# Nanobody variants against an XRE family transcriptional regulator from Allochromatium vinosum

Target sequence: MLHARLKSARIARDLSQAQVATALDLSQGFVSKLESGDKTPSVELLQKLAKLYEVTESHLLGSTIEGSGDESSGSKTPAEIIALLLDPNLPSGLRALAEDPTINALKITLQEWRMLCSIALPREIDKAGYIQILLAIRGVLGS

Starting nanobody (both chains are numbered sequentially): QVQLVESGGGLVQPGRSLRLSCAASGYTLSGKLVAWYRQAPGKQRELVASILHGDMISYADSVKGRFTISRDNGKNTVYLQMNSLKPEDTAVYYCNVDSGEYWGQGTQVTVSS

Backbone model:
Amino acid sequence: MLHARLKSARIARDLSQAQVATALDLSQGFVSKLESGDKTPSVELLQKLAKLYEVTESHLLGSTIEGSGDESSGSKTPAEIIALLLDPNLPSGLRALAEDPTINALKITLQEWRMLCSIALPREIDKAGYIQILLAIRGVLGS
Amino acid sequence: QVQLVESGGGLVQPGRSLRLSCAASGYTLSGKLVAWYRQAPGKQRELVASILHGDMISYADSVKGRFTISRDNGKNTVYLQMNSLKPEDTAVYYCNVDSGEYWGQGTQVTVSS
């Protein structure tokens, strides 16, 4: 939920609602309504909030699976994914998935990459097989 | 037939800069995970920098803020810009693709006063 992520990101930066309001030329009451879900930020305001909180807009919009929303730092997530993909034992189908730029639409999270990398299979499967596994995992864990 | 050719190494004084190139033939670098490694004499090879699509870049802590990796898909080449070089950066630098399957022959970087 966007409003909950806004609150979490503010708290993670050790900022008060008043400090955020001052920084962005808003009222504290308006910041409170953004965090309660009574108001939705514009695209422009979302961008300012992401910059202030030092997170991505994608992080605020919820590209992660619920139940693992304690991802550490948004600025370190690409490096952690790359570290998984540099494993010399990485299956070729999983490398092909990672190197396909169209998978950005899937918004695969660090936790999902970790799960895919941990799967031991009796034979290699291709990129499409890994997409089927990802979708099955998402089906079991959520919407 | 895949071939990677590193170039741009040399002998430089501390504090100076070099730009390394990794040019590929028989292999398209666009979208691929490309990594720079270095190996000093008597040391194990270590990861220096890596690049994947979508601005996914990683650096070793020892080079953060000094080195920049980039890609030119039109030239099928990956670069490593090395600024503020230190004697401890002295090594043979290798580019790698396909998680260790393809390597170049390496280019020597020596940082010495």

All structures and effects on binding described here are inferred from computational prediction and have not been measured.

## CDR contacts with the target's helices

With Met56Arg+Ile57Tyr in place, the binder is predicted to bind far worse than the starting design, which remains the incumbent. In CDR2, Met56 rests against the target's Pro78, Ile81 and Ile82, while Ile57 only grazes Ile82. The mutant has no reliable pose, possibly because arginine brings a charge to a nonpolar patch.

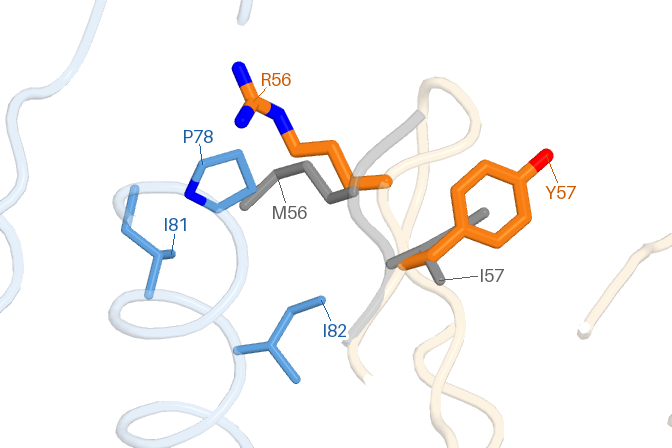
Met56Arg+Ile57Tyr laid onto the earlier pose near Pro78, Ile81 and Ile82, with old side chains gray, new ones orange and target residues blue. The close-ups each come from a single predicted structure, whose polar contacts are dashed; the discussion ignores those that don't recur across predictions.

The Leu52Gly+Ser99Ile mutant underperforms the incumbent in predicted binding. Leu52 in CDR2 lies against the target's Glu99, and Ser99 in CDR3 hydrogen-bonds to the target's Arg95 and Leu85 backbone. The new pose is uncertain, but glycine removes a packing side chain and isoleucine has no hydroxyl, so either swap could be costly.

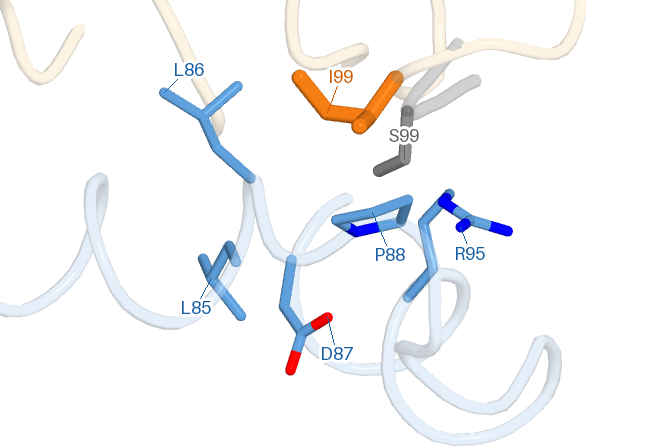
Ser99Ile laid onto the earlier pose near the target's Leu85, Leu86 and Arg95.

Gly31Pro+Leu33Arg is predicted to lower affinity sharply. In CDR1, Gly31 just brushes the target's Glu99, while Leu33 covers the target's Leu85 and Leu86 and hydrogen-bonds to Glu99 through its backbone. No dependable pose emerges. Arginine probably suits the leucine patch poorly, and proline may constrain the loop.

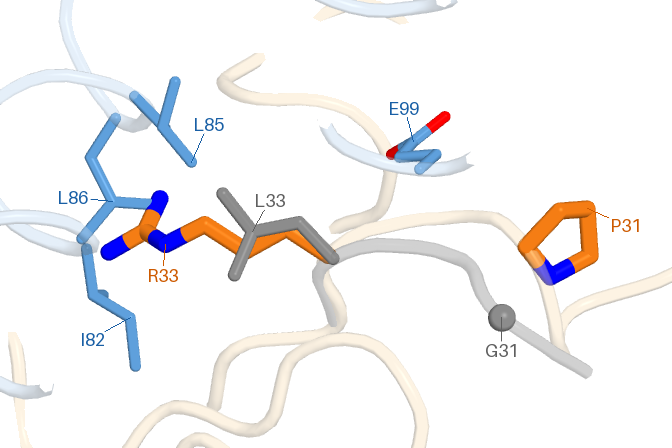
Leu33Arg and Gly31Pro laid onto the earlier pose near the target's Leu85, Leu86 and Glu99.

## CDR3 and CDR2 around the target's Arg95 and Ile82

In the Gly31Ser+Asp98Leu mutant, the binder's modelled hold is stronger, and it becomes the incumbent. Ser31 hydrogen-bonds to the backbone of the target's Glu99 and meets Pro101. In CDR3, Leu98 gives up aspartate's salt bridge to the target's Arg95 and lies against Leu85, Arg95 and Glu99. The binder's Ser50 also gains contact with Ile82, and its His53 a hydrogen bond to Asn104. The salt bridge appears dispensable, although neither swap can be credited alone.

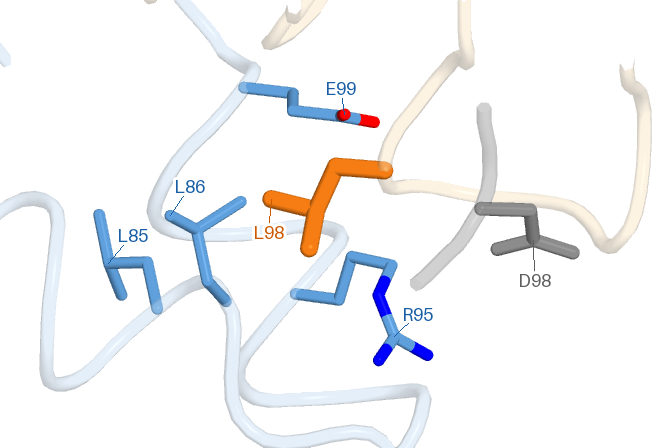
Asp98Leu beside the target's Leu85, Leu86, Arg95 and Glu99.

Leu52Thr+Met56Val is expected to bind much less strongly than the incumbent, and its pose is unresolved. Both swaps put shorter, β-branched side chains in CDR2. These may fail to reach the target's Glu99 and its Pro78, Ile81 and Ile82 patch, which leucine and methionine respectively cover.

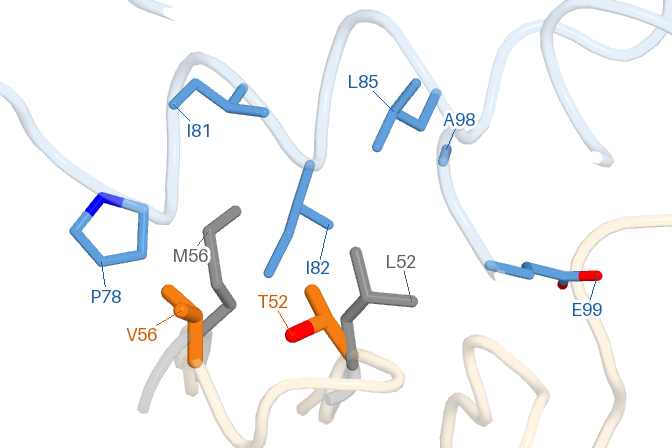
Met56Val and Leu52Thr laid onto the earlier pose near the target's Pro78, Ile81, Ile82 and Glu99.

With Ile57Arg+Ser99Asp, predicted binding is worse. Arg57, like isoleucine, only skims the target's Pro78 and Ile82. Asp99 sits against the target's Arg95, which Ser99 only brushes in the incumbent, and the binder's Lys32 gains a salt bridge to the target's Glu99. These added contacts do not explain the decline.

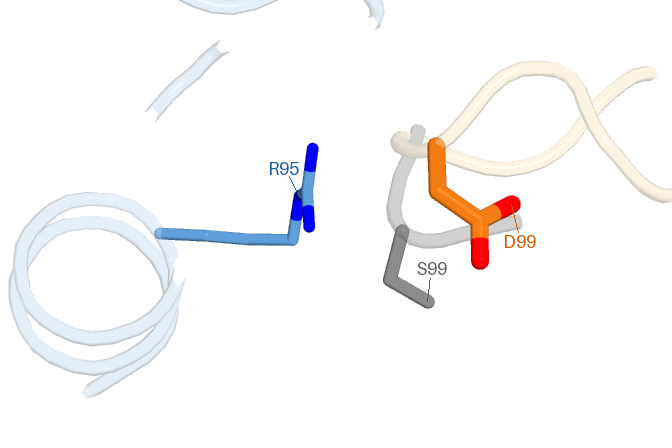
Ser99Asp beside the target's Arg95, with the old binder laid onto the new pose.

Modelled binding of Ser50Arg+Leu98Lys falls far below the incumbent's, with no trustworthy pose. Ser50 in CDR2 abuts the target's Ile82, where arginine may be too bulky and polar. Lysine replaces the leucine that covers the target's Leu85, Arg95 and Glu99, and could be repelled by Arg95.

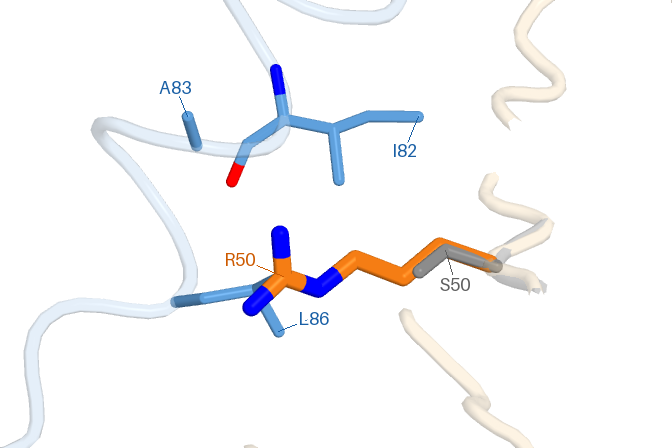
Ser50Arg laid onto the earlier pose near the target's Ile82, Ala83 and Leu86.

## Binder positions 31 and 50 and their partners

Ser31Met+Leu33Asn is computed to be strongly affinity-lowering, and the binder cannot be placed with confidence. Methionine lacks the hydroxyl that serine offers the backbone of the target's Glu99. Asparagine puts an amide where Leu33 covers the target's Ile82, Leu85 and Leu86, probably sacrificing hydrophobic packing.

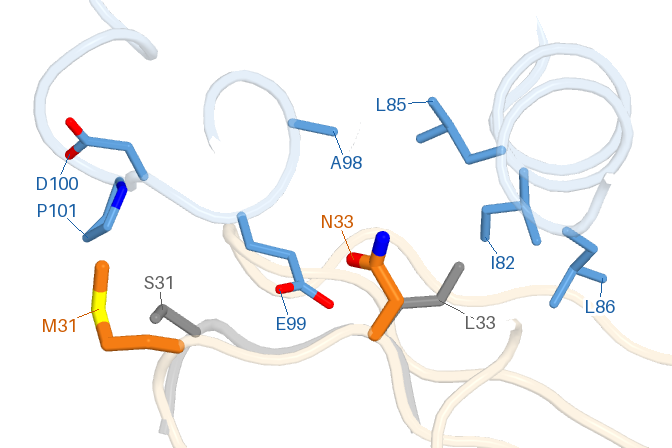
Leu33Asn and Ser31Met laid onto the earlier pose near the target's Ile82, Leu85, Leu86, Glu99 and Pro101.

In Ser31Leu+Ser50Asn, the predicted hold is much weaker and the pose is again uncertain. Both serines give way to larger residues, the first beside the target's Glu99 and Pro101 and the second against its Ile82. Crowding at either site, or loss of the Ser31 hydrogen bond, could account for this.

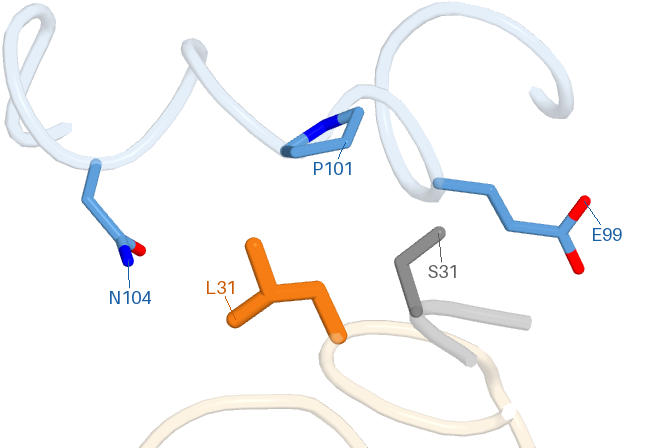
Ser31Leu beside the target's Glu99, Pro101 and Asn104.

Ser50Ala+Ser99Gln is expected to bind more strongly than the incumbent and replaces it. Ala50 makes only light contact with the target's Ile82 and Leu86, while the binder's Ser58 now also meets Ile82. Gln99 lies against the target's Leu86 and Arg95 and hydrogen-bonds to the latter. Glutamine plausibly supplies both reach and a polar tip, which serine, isoleucine and aspartate do not combine as well, though alanine may share the credit.

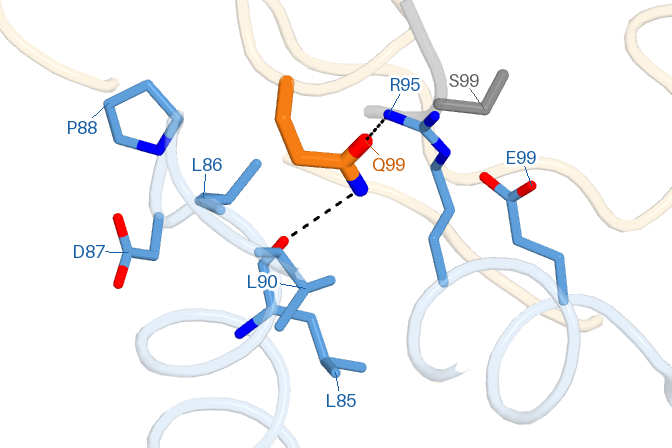
Ser99Gln near the target's Leu85, Leu86 and Arg95, with the old binder laid onto the new pose.

## CDR2 and the hydrophobic contacts

With His53Glu+Ile57Val, the binder is predicted to bind worse. His53 in CDR2 hydrogen-bonds to the backbone of the target's Ala98 and rests on Pro101, whereas Glu53 merely brushes Ile103 and Asn104. Val57 stays as peripheral as isoleucine. The binder's Leu52 and Met56 also lose their packing on the target's Glu99 and Ile82, respectively. Glutamate may be unable to replace histidine as a hydrogen-bond donor, and faces an already acidic stretch.

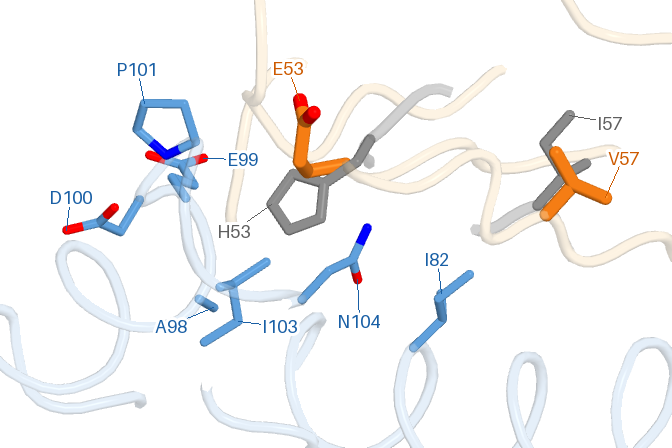
His53Glu+Ile57Val near the target's Ile82, Ala98, Pro101, Ile103 and Asn104.

Leu33Val+Leu98Ile trails the incumbent by a wide margin in predicted binding and yields no reliable pose. The incumbent's Leu33 covers the target's Leu85 and Leu86, and its Leu98 rests on Arg95. Both swaps remain hydrophobic, which suggests that length or branching matters at one or both positions.

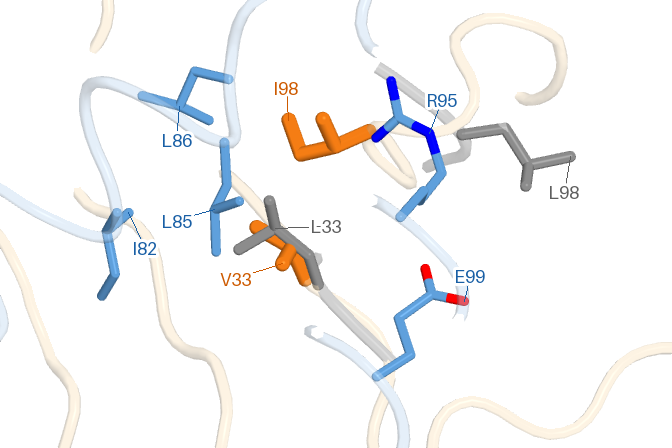
Leu33Val+Leu98Ile near the target's Ile82, Leu85, Leu86, Arg95 and Glu99.

Tyr27Arg+Leu52Phe is predicted to reduce affinity greatly. In CDR1, Arg27 loses tyrosine's faint contact with the target's Glu99. Phe52 lies against the target's Ile82, Leu85 and Ala98 instead of Glu99. The binder's Lys32 trades packing on Glu99 for a salt bridge, and Ala50 and Leu98 gain packing. However, Leu33 loses its backbone hydrogen bond to Glu99 and Met56 its contact with Ile82, so the larger ring may be displacing its neighbours.

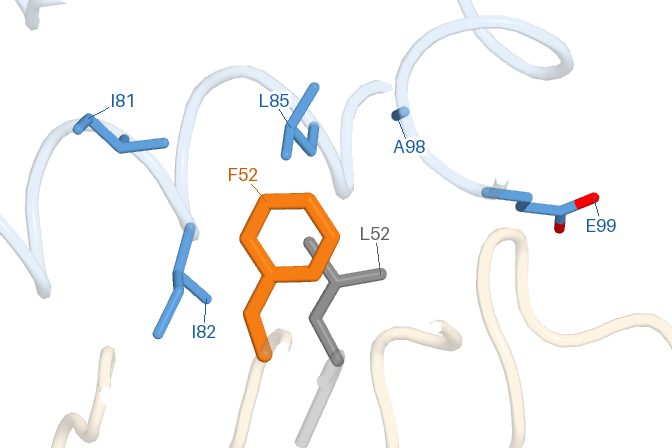
Leu52Phe among the target's Ile81, Ile82, Leu85, Ala98 and Glu99.

In Ala50Asp+Ile57Leu, the modelled hold is far weaker, and no pose is well supported. Ile57 only skims the target's Pro78, Ala79 and Ile82, and leucine is chemically similar. The likelier cause is aspartate, which places a charge where Ala50 faces the target's nonpolar Ile82 and Leu86.

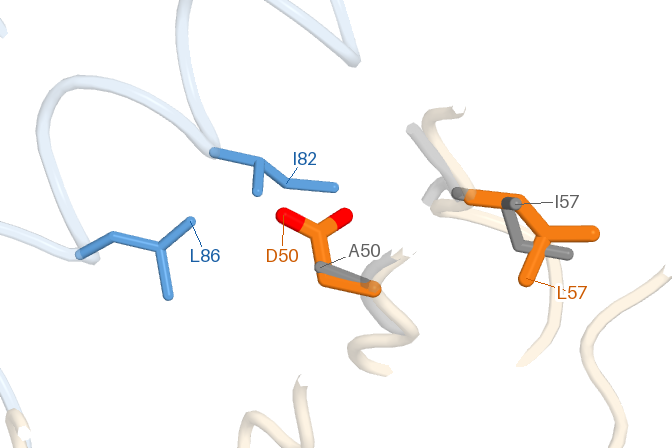
Ala50Asp+Ile57Leu laid onto the earlier pose near the target's Ile82 and Leu86.

## The edges of CDR1 and CDR2

Ser30Arg+Asp55Gly is expected to bind more strongly and becomes the incumbent. Neither position touches the target consistently, before or after, although the binder's His53 gains contact with the target's Asp100. Direct contacts of the swapped residues do not explain the gain. Glycine may relax the CDR2 turn, or the more positive net charge may suit this acidic region.

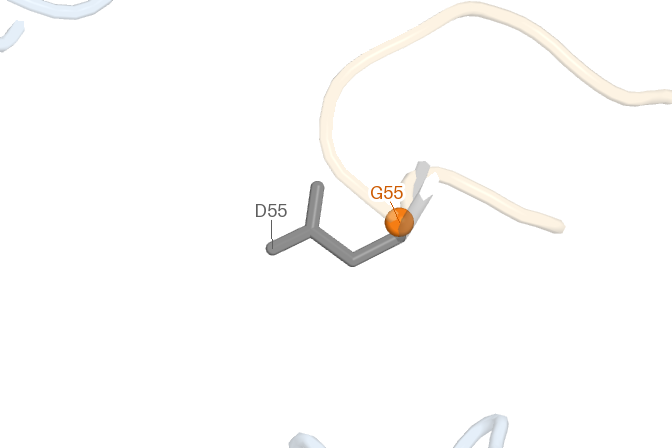
Asp55Gly with the old binder laid onto the new pose and no target residue close enough to be drawn.

With Ser31Gly+Gly54Ser, predicted binding is far worse. Gly31 only grazes the target's Glu99, losing serine's hydrogen bond and its contact with Pro101. In CDR2, Ser54 loses glycine's light touch on the target's Asn104. The pose shifts, and the binder's His53 loses its hydrogen bond to the target's Ala98 and its packing on Glu99 and Asp100. Ser31 may help hold this edge in place, or the turn may need glycine at position 54.

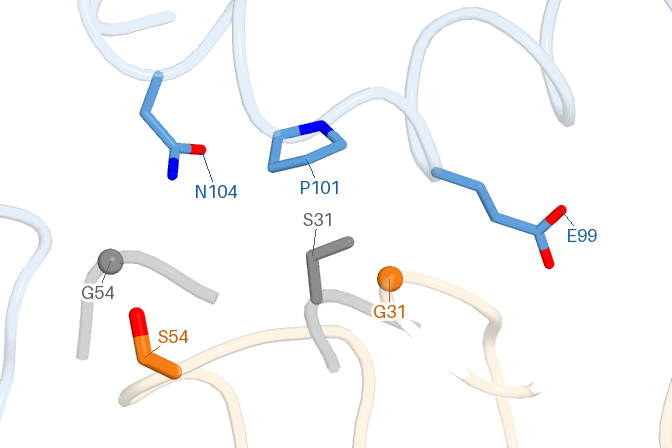
Ser31Gly+Gly54Ser near the target's Glu99, Pro101 and Asn104.

## The overall interface

The best design carries Ser30Arg+Gly31Ser+Ser50Ala+Asp55Gly+Asp98Leu+Ser99Gln. It is predicted to bind far better than the start, with moderate confidence in the modelled interface.

Best design: QVQLVESGGGLVQPGRSLRLSCAASGYTLRSKLVAWYRQAPGKQRELVAAILHGGMISYADSVKGRFTISRDNGKNTVYLQMNSLKPEDTAVYYCNVLQGEYWGQGTQVTVSS

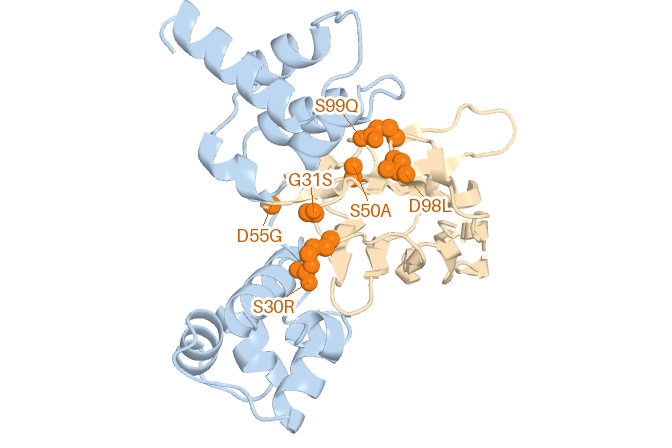
The whole final complex, with the target pale blue, the binder pale orange and side chains that differ from the start as orange spheres.

Because every mutant pairs two swaps, preferences at single positions are inferences. The predictions favor nonpolar coverage of the target's Pro78, Ile81, Ile82, Leu85 and Leu86, supplied by the binder's Leu33, Leu47 and Met56, with a small alanine at position 50. Along the target's Ala98 to Pro101, they favor Leu52 for packing, and Ser31 and His53 for hydrogen bonds to the backbone. Near the target's Arg95, they favor leucine at binder position 98 and a long, neutral, polar glutamine at 99. The final model also sets the binder's framework residues Arg71, Asp72 and Asn73 against the target's Thr64 to Glu66 loop, a contact that no swap tests.

The predictions disfavor charged or amide side chains facing the hydrophobic patch, bulk at binder positions 31 and 50, and smaller, β-branched or aromatic replacements for the packing leucines and methionine. They also give no reason to add a salt bridge at the expense of packing and backbone hydrogen bonds.